# Recognition of DsrE by a helical minibinder

The target is the sulfur reduction protein DsrE from Pseudomonadota, and the binder is a helical miniprotein of 71 residues.

Target sequence: MSKALIILHAGPDEENPRADTAVRLAGAMLADNKDVRLFLAGQGVLILKDWDKTRDNVRNLLSELLELGLEVQCCGSSLKAQAIETLPAGVNRSSMKGLSSWISMADEVVCF

Starting binder sequence: MSLEEYERRLIQAIEEKKYAEFRAIQRDLAEKNDIDEVIRVLTRVIEKVSNEKGKRIAQIFLDHYQEKKYQ

Structure prediction before any mutation:
């Protein structure tokens, strides 16, 4: 089974929907029977901020993809920089070492 | 497995909130049946389940196969 890695650096933004595109791409890849991993770094971790209080399309979709087997990791230093202390179920704290490992394992890498 | 059996198992997976199992069953359906049959089964599954999250999850796959059929 092909392994895809999506790296998201862009935060959620109504004018620049890169986060929305990244999550929608993850969904399409899962439907295409790929193993899909999403790594959140930089402002990308903002998708996790106020997770249980946010009701937008991209976060709802991400929640559904986690239940479908999307593996999600996020950079610990980015979480600290954005003061994000609580992670949704299924999202794991990681590091640049973790990202490097995921890159080495991937057949396809896409950055947003 | 018959198309009716796929439909029953897909509905059951949604009702039991076993969404990874749903994905596996729909993959098997798609590997063994033509795309029009897959679309019809997923459409009926969406019509019959009452779980809104389950409908959205099934819609992810229906959208995928409808797009794929166009190509």
């Amino acid at each position: 089974m092909s392994k895809a890695l999506i790296i998201l650096h862009a935060g959620p933004d109504e004018e620049n929907p890169r986060a929305d595109t990244a999550v929608r791409l993850a969904g399409a890849m899962l439907a295409d029977n790929k193993d899909v991993r999403l790594f959140l770094a930089g402002q990308g971790v903002l998708i996790l901020k106020d997770w249980d209080k946010t009701r937008d399309n991209v976060r709802n979709l991400l929640s559904e993809l986690l239940e479908l087997g999307l593996e999600v990791q996020c950079c610990g230093s980015s979480l600290k920089a954005q003061a994000i202390e609580t992670l949704p179920a299924g999202v794991n704290r990681s590091s640049m070492k973790g990202l490097s490992s995921w890159i080495s394992m991937a057949d396809e890498v896409v950055c947003f | 497995m018959s198309l009716e059996e796929y439909e029953r198992r897909l509905i059951q997976a949604i009702e039991e909130k076993k969404y990874a199992e749903f994905r596996a069953i729909q993959r098997d359906l798609a590997e063994k049946n033509d795309i029009d049959e897959v679309i019809r089964v997923l459409t009926r599954v969406i019509e019959k389940v009452s779980n809104e999250k389950g409908k959205r999850i099934a819609q992810i796959f229906l959208d995928h196969y409808q797009e794929k059929k166009y190509q």

The target's site spans two helical stretches. One supplies Gly27, Ala28, Leu30, Ala31 and Asp32, and the other Leu61, Glu64, Leu65, Leu66, Glu67 and Leu68. Loops add Met1, Asn33 and Gly69.

All structures and outcomes here are computed rather than measured, each effect coming from a comparison of predicted interfaces. Substitutions are always made in the best binder so far, called the incumbent.

## 1. Asp63 to Thr

The Thr63 variant's predicted affinity for the target is about the same, and the starting design remains the incumbent. Neither side chain at this helix 4 position makes a steady target contact. A hydrogen bond appears between binder Arg27 and target Asn33, without evident benefit.

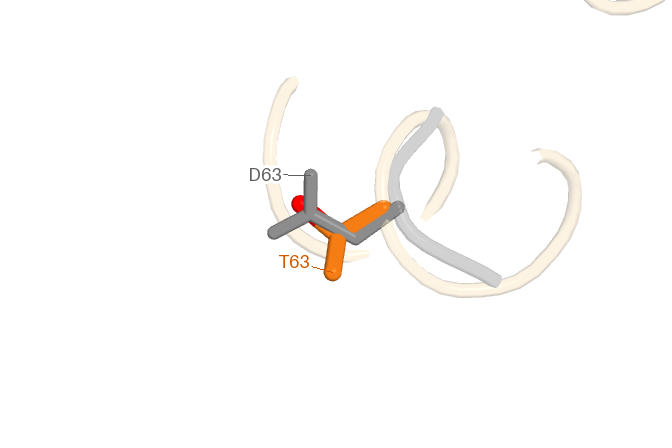
Asp63 to Thr, with the old side chain gray and the new one orange; target residues, blue in close-ups, are too distant to appear here. In every panel, a dashed line is a polar contact in that particular model; only those that persist from model to model count as bonds in the text.

## 2. Ala20 to Lys

For Ala20 to Lys, the verdict is a predicted gain, and the variant becomes the incumbent. On helix 2, alanine only grazes target Glu67, whereas lysine packs against target Leu68. Its long methylene chain probably reaches nonpolar surface that a methyl group cannot.

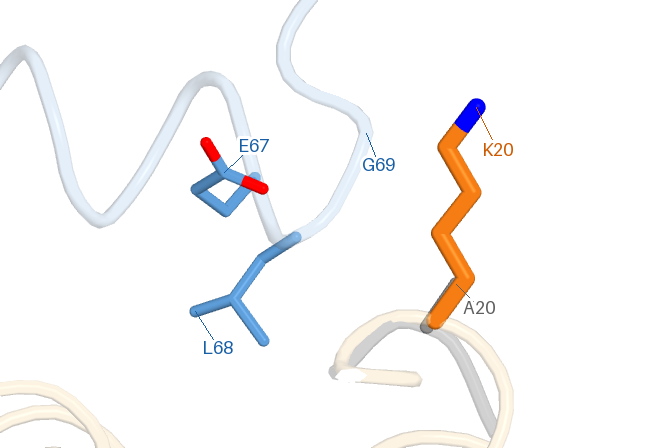
Ala20 to Lys, with target Glu67, Leu68 and Gly69.

## 3. Lys53 to Glu and Ile60 to Phe

The takeaway for this helix 4 pair is that modelled binding deteriorates, so the incumbent stays. Binder Lys53 forms a salt bridge with target Glu67; glutamate forfeits it and brings a negative charge near target Glu64. Binder Phe60 extends the packing from target Leu61 to Gly27 and Ala28, and binder His64 gains a hydrogen bond to target Asp32. The charge reversal plausibly outweighs these additions, although the two substitutions are not separated.

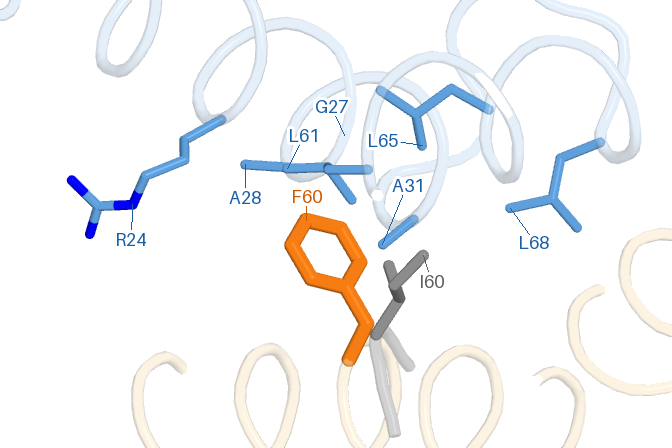
Ile60 to Phe, with target residues including Gly27, Ala28 and Leu61.

## 4. Ala30 to Ser and Ile57 to Met

With these two substitutions, binding is expected to increase, and both are carried forward. On helix 4, Met57 keeps isoleucine's contacts with target Glu64 and Leu68 and adds Glu67. On helix 2, Ser30 just brushes target Asn33. The flexible methionine may fit the target helix better, though the credit cannot be divided. Meanwhile, binder Arg23 loses its hydrogen bond to the target Leu30 backbone, and binder Ile60 its packing against target Leu61.

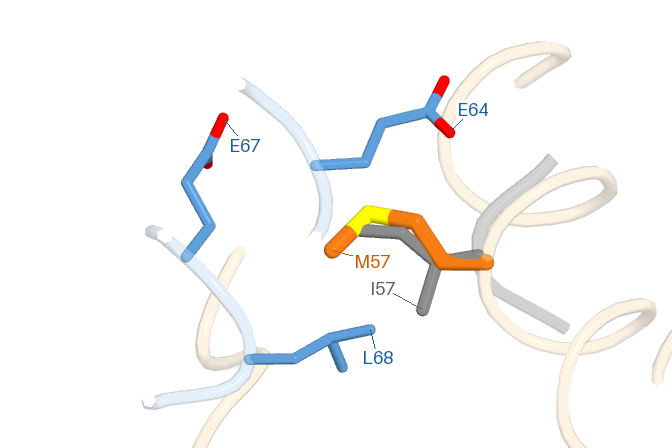
Ile57 to Met, with target Glu64, Glu67 and Leu68.

## 5. Arg23 to Ala, Lys53 to Arg and Phe61 to Ala

This variant's predicted affinity falls sharply, and the incumbent stays. In the incumbent, Arg23 lies against target Leu30 and Leu68 and hydrogen-bonds to the target Lys34 backbone, Lys53 pairs with target Glu67, and Phe61 on helix 4 covers target Ala31 and Leu68. The variant cannot be placed reliably on the target. Truncating two large side chains probably removes much of the packing.

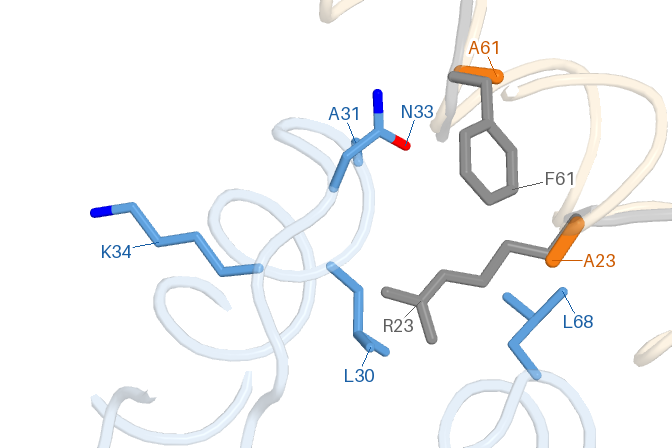
Arg23 to Ala and Phe61 to Ala, overlaid on the earlier design's pose, with target Leu30, Ala31, Lys34 and Leu68.

## 6. Lys53 to Arg and Arg56 to Tyr

For this pair, the verdict is a large predicted loss, and neither substitution is kept. Binder Arg53 preserves the salt bridge to target Glu67 and also touches Glu64. One turn along helix 4, Tyr56 still rests on target Glu64 but cannot replace arginine's salt bridge to it. That missing charge is a likely cause, although Arg53 may share the blame, and a hydrogen bond from binder Gln26 to target Asn33 also disappears.

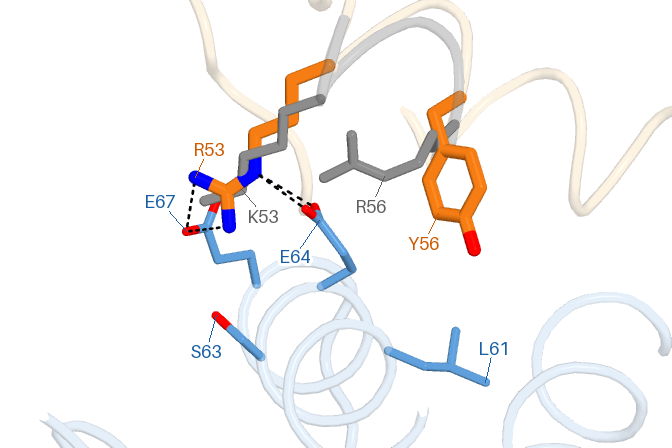
Lys53 to Arg and Arg56 to Tyr, with target Leu61, Ser63, Glu64 and Glu67.

## 7. Lys20 to Phe

The takeaway for Lys20 to Phe is that predicted binding weakens, so lysine stays. In the incumbent it lies against target Gly69, while the ring contacts both Leu68 and Gly69. Binder Arg23 gains a hydrogen bond to the target Leu68 backbone, and binder Gln26 loses its bond to target Asn33. The contacts do not clearly explain the loss; a flexible cation may better suit the neighbourhood of target Glu67.

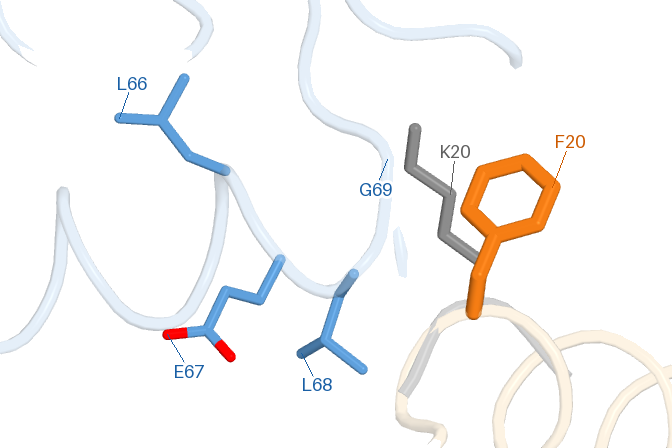
Lys20 to Phe, with target Leu66, Glu67, Leu68 and Gly69.

## 8. Ile60 to Met and Phe61 to Lys

With these substitutions, binding is expected to drop far below that of the incumbent, which is retained. No dependable bound arrangement emerges. Binder Ile60 only skims the target, whereas Phe61 packs against target Ala31 and Leu68, so placing a charge on that nonpolar patch is the likelier problem.

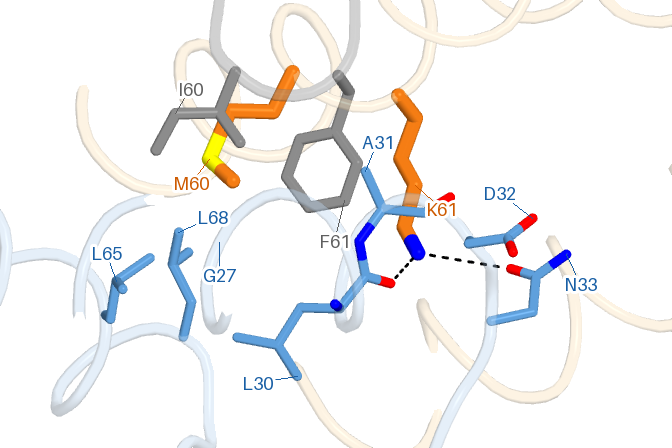
Ile60 to Met and Phe61 to Lys, with target residues including Gly27, Ala31, Leu65 and Leu68.

## 9. Tyr19 to Arg

The Arg19 variant's computed affinity decreases greatly, and tyrosine stays. On binder helix 2, Tyr19 lies against target Glu67. Arginine could in principle pair with that carboxylate, yet the variant finds no convincing placement. The ring's shape and packing appear to matter more here than a complementary charge.

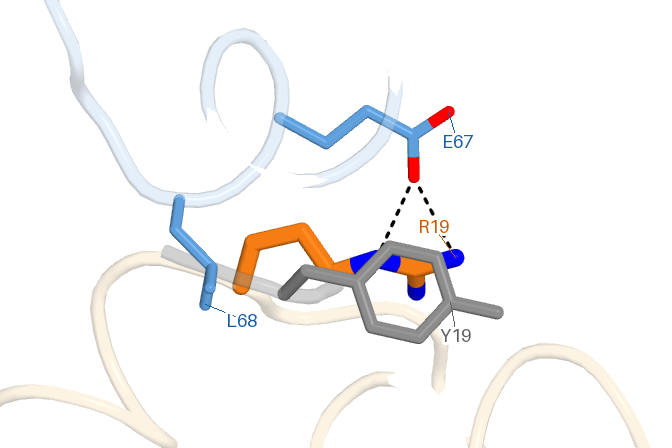
Tyr19 to Arg, with target Glu67 and Leu68.

## 10. Leu10 to Gln, Gln12 to Glu and Arg23 to His

For these three, the verdict is a predicted gain, and all enter the incumbent. Positions 10 and 12, on helix 1, make no steady target contact before or after. On helix 2, His23 exchanges arginine's packing and its bond to the target Lys34 backbone for a hydrogen bond to the target Leu68 backbone. Binder Phe22 now also meets that leucine, while binder Gln26 loses its bond to target Asn33. The compact histidine may let helix 2 settle better, but its effect is not isolated.

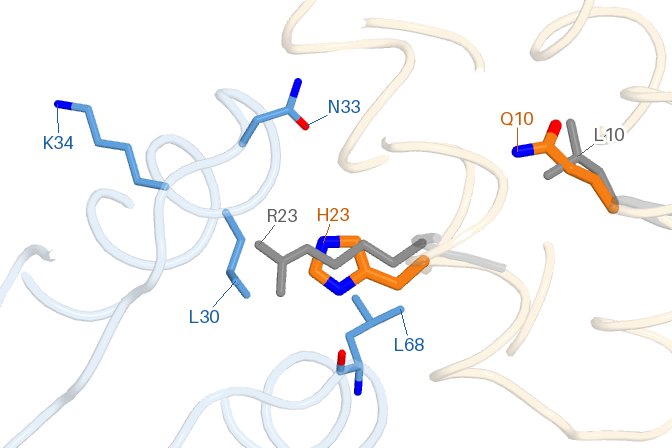
Arg23 to His and Leu10 to Gln, with target Leu30, Asn33, Lys34 and Leu68.

## 11. Glu16 to Ser, Asp34 to Ser and His64 to Val

The takeaway for this set is that modelled binding improves, and all three are carried forward. On helix 4, His64 lies against target Ala31 and Asp32, whereas Val64 meets Ala28 and Ala31, a plausible match of small nonpolar groups. Binder Tyr65 loses a hydrogen bond to the target Ala31 backbone. Positions 16 (helix 1) and 34 (a loop) make no lasting target contact, but removing their negative charges could also help near an acidic site.

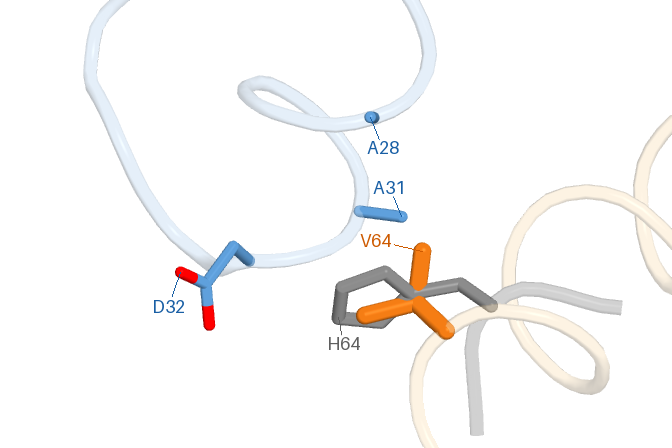
His64 to Val, with target Ala28, Ala31 and Asp32.

## 12. Arg27 to Leu, Lys53 to Leu and Phe61 to Val

With this combination, binding is expected to decrease steeply, and the incumbent stands. The variant has no reliable bound position. It replaces the helix 2 arginine that touches target Met1, the lysine paired with target Glu67, and the ring covering target Ala31 and Leu68. Any of these losses could contribute.

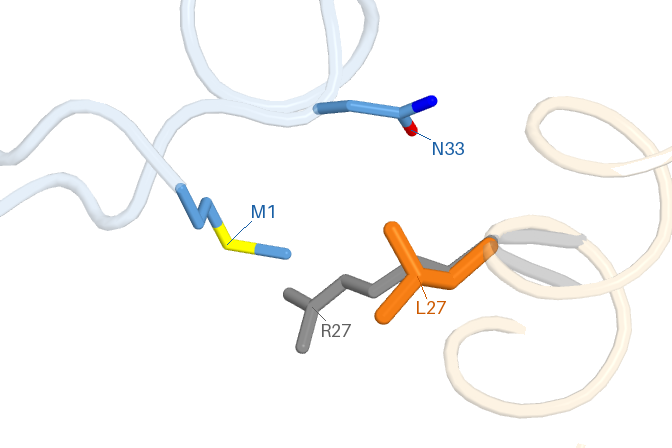
Arg27 to Leu, overlaid on the earlier design's pose, with target Met1 and Asn33.

## 13. Lys20 to Ser and Ile60 to His

This variant's predicted affinity is much lower, and it is set aside. Binder Ser20 trades packing against target Gly69 for a backbone-to-backbone hydrogen bond with Glu67. Binder His60 contacts target Gly27 and bonds to its backbone, and Tyr65 regains its bond to target Ala31. However, binder Ser30 loses a hydrogen bond to target Asn33, and Arg56 its packing against target Glu64. The new bonds may not repay these losses and the cost of placing histidine in largely nonpolar surroundings.

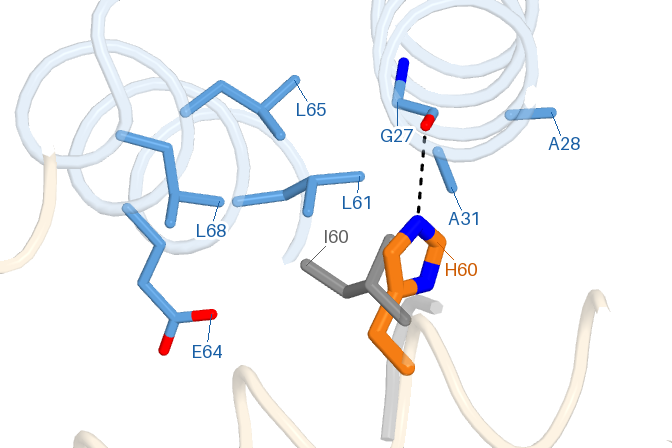
Ile60 to His, with target residues including Gly27, Ala31, Leu61 and Leu65.

## 14. Glu12 to Gln, His23 to Asn and Tyr70 to Asn

For these substitutions, the verdict is a predicted loss, and none is kept. Binder positions 12 and 70 have no steady target contact in either form. Asn23 retains the hydrogen bond to the target Leu68 backbone but lacks the packing against target Leu30 that His23 shows in the incumbent. Although binder Phe61 picks up a contact with that leucine, the result suggests that histidine's ring is useful as well as its bond.

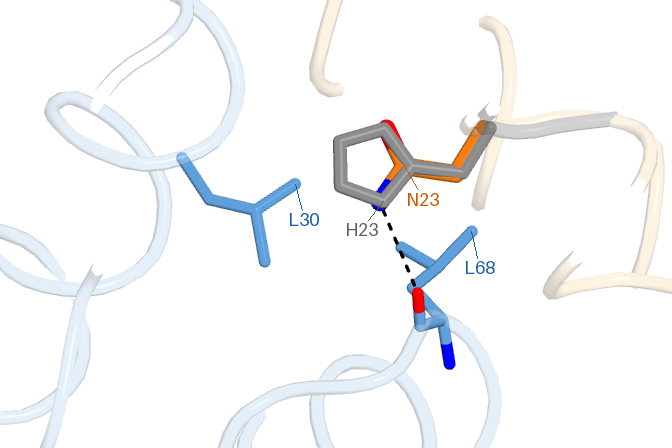
His23 to Asn, with target Leu30 and Leu68.

## 15. Tyr19 to Asn, Ser30 to Leu and Lys53 to Asn

The takeaway for this trio is that predicted binding deteriorates severely, so the incumbent stays. The binder shifts, with Asn19 hydrogen-bonding to target Glu64 and touching Glu67 and Leu68. Binder Leu30 gives up serine's bond to target Asn33, and Asn53 gives up the salt bridge to target Glu67. Binder Lys20 and His23 rearrange their contacts, and Phe22 leaves target Leu68. The new contacts apparently fail to replace the old.

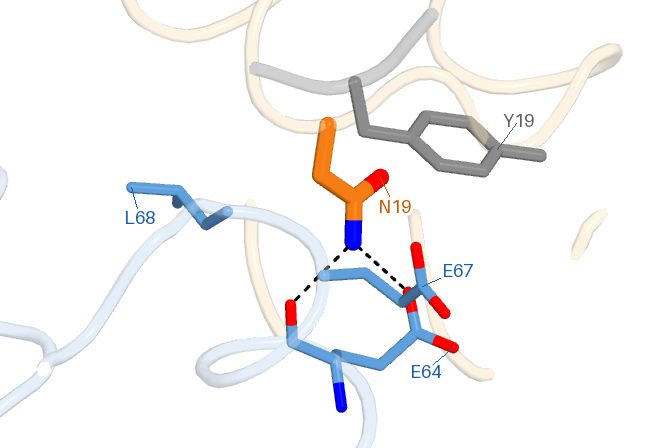
Tyr19 to Asn, with target Glu64, Glu67 and Leu68.

## 16. Lys53 to Leu and Phe61 to Glu

With this pair, binding is expected to fall far short of the incumbent's, and both are dropped. The modelled complex is too uncertain to assign contacts. Leucine cannot form the salt bridge to target Glu67, and glutamate would put a charge against target Ala31 and Leu68, near the acidic Asp32. Both changes are plausibly harmful.

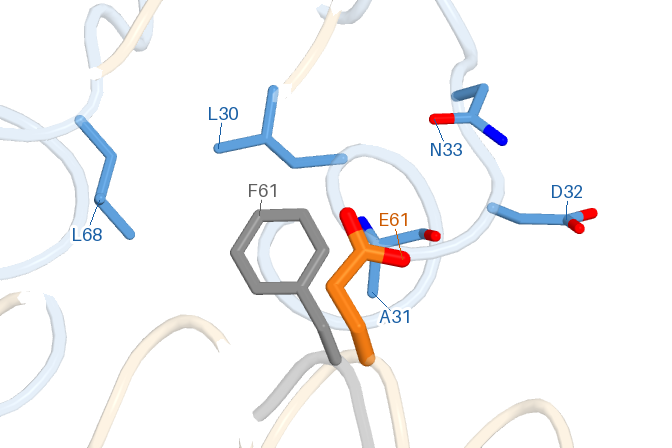
Phe61 to Glu, with target Leu30, Ala31, Asp32, Asn33 and Leu68.

## 17. Lys53 to His

The His53 variant's predicted affinity decreases, and lysine stays. Histidine contacts target Glu64 and Glu67 and hydrogen-bonds to the latter, while binder Phe61 adds a contact with target Leu30. The salt bridge is gone, however. This single substitution suggests that a mostly neutral donor is an inadequate replacement for lysine's charged tip.

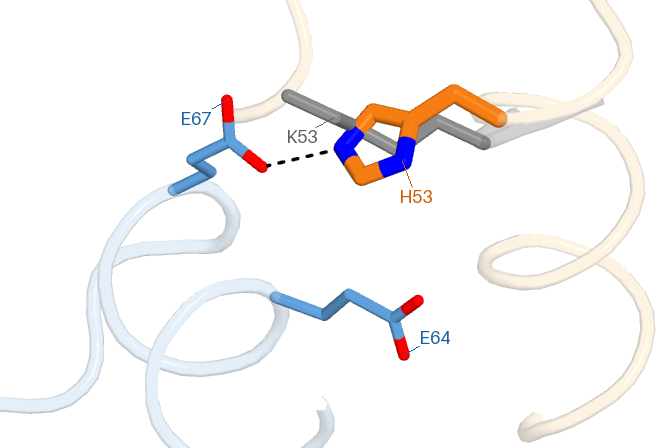
Lys53 to His, with target Glu64 and Glu67.

## 18. Arg27 to Lys and Tyr65 to Glu

For these two, the verdict is a predicted loss, and the incumbent is unchanged. Binder Lys27 lies against target Asn33 instead of Met1. On helix 4, Glu65 loses tyrosine's glancing contacts with target Ala31 and Asn33, while Phe61 gains one with target Leu30. These small changes explain little, though added negative charge may be unfavorable at this acidic site.

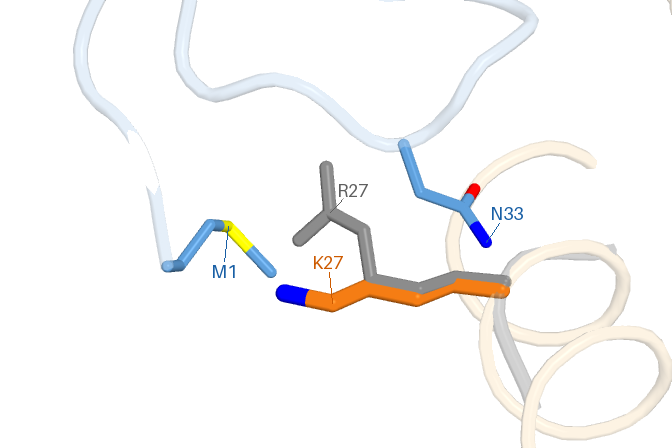
Arg27 to Lys, with target Met1 and Asn33.

## What the target asks of a binder

The best design comes from trial 11 and is predicted to bind far better than the start, with a confidently modelled interface. Its new residues are Gln10, Glu12, Ser16, Lys20, His23, Ser30, Ser34, Met57 and Val64.

Final binder sequence: MSLEEYERRQIEAIESKKYKEFHAIQRDLSEKNSIDEVIRVLTRVIEKVSNEKGKRMAQIFLDVYQEKKYQ

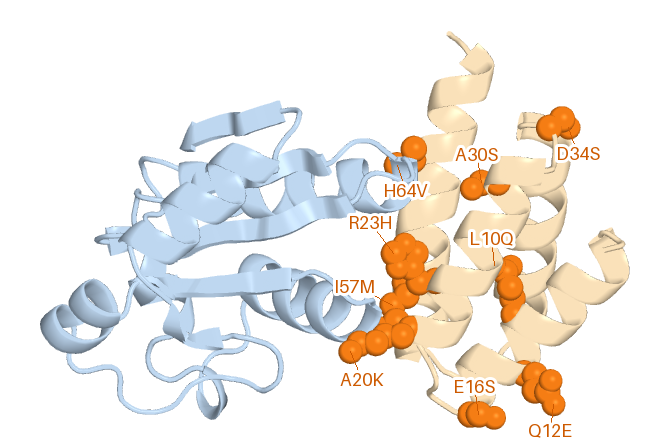
The final complex, with the target pale blue, the binder pale orange and the side chains that differ from the start as orange spheres.

On binder helix 4, the predictions favor nonpolar side chains flanked by cations. Aromatic Phe61 covers target Ala31 and Leu68, flexible Met57 spans target Glu64, Glu67 and Leu68, and small Val64 meets target Ala28 and Ala31. Around them, binder Lys53, Arg56 and Lys68 form salt bridges with target Glu67, Glu64 and Asp32, respectively.

On binder helix 2, they favor aromatic packing, with Tyr19 on target Glu67 and Phe22 on target Leu68. Long cationic side chains reach the loops, Lys20 to target Gly69 and Arg27 to target Met1. Compact polar residues supply hydrogen bonds, His23 to the target Leu68 backbone and Ser30 to target Asn33.

Single substitutions support binder Tyr19, Lys20 and Lys53 most directly; the other preferences rest on combined changes or on contacts alone. The predictions disfavor replacing the ring at binder position 19 or 61 with a small or charged side chain, and giving up the salt bridges to the target's glutamates. Nor do they reliably reward extra contacts, since variants with a ring at binder position 20 or 60 gain packing there and are still expected to bind less well.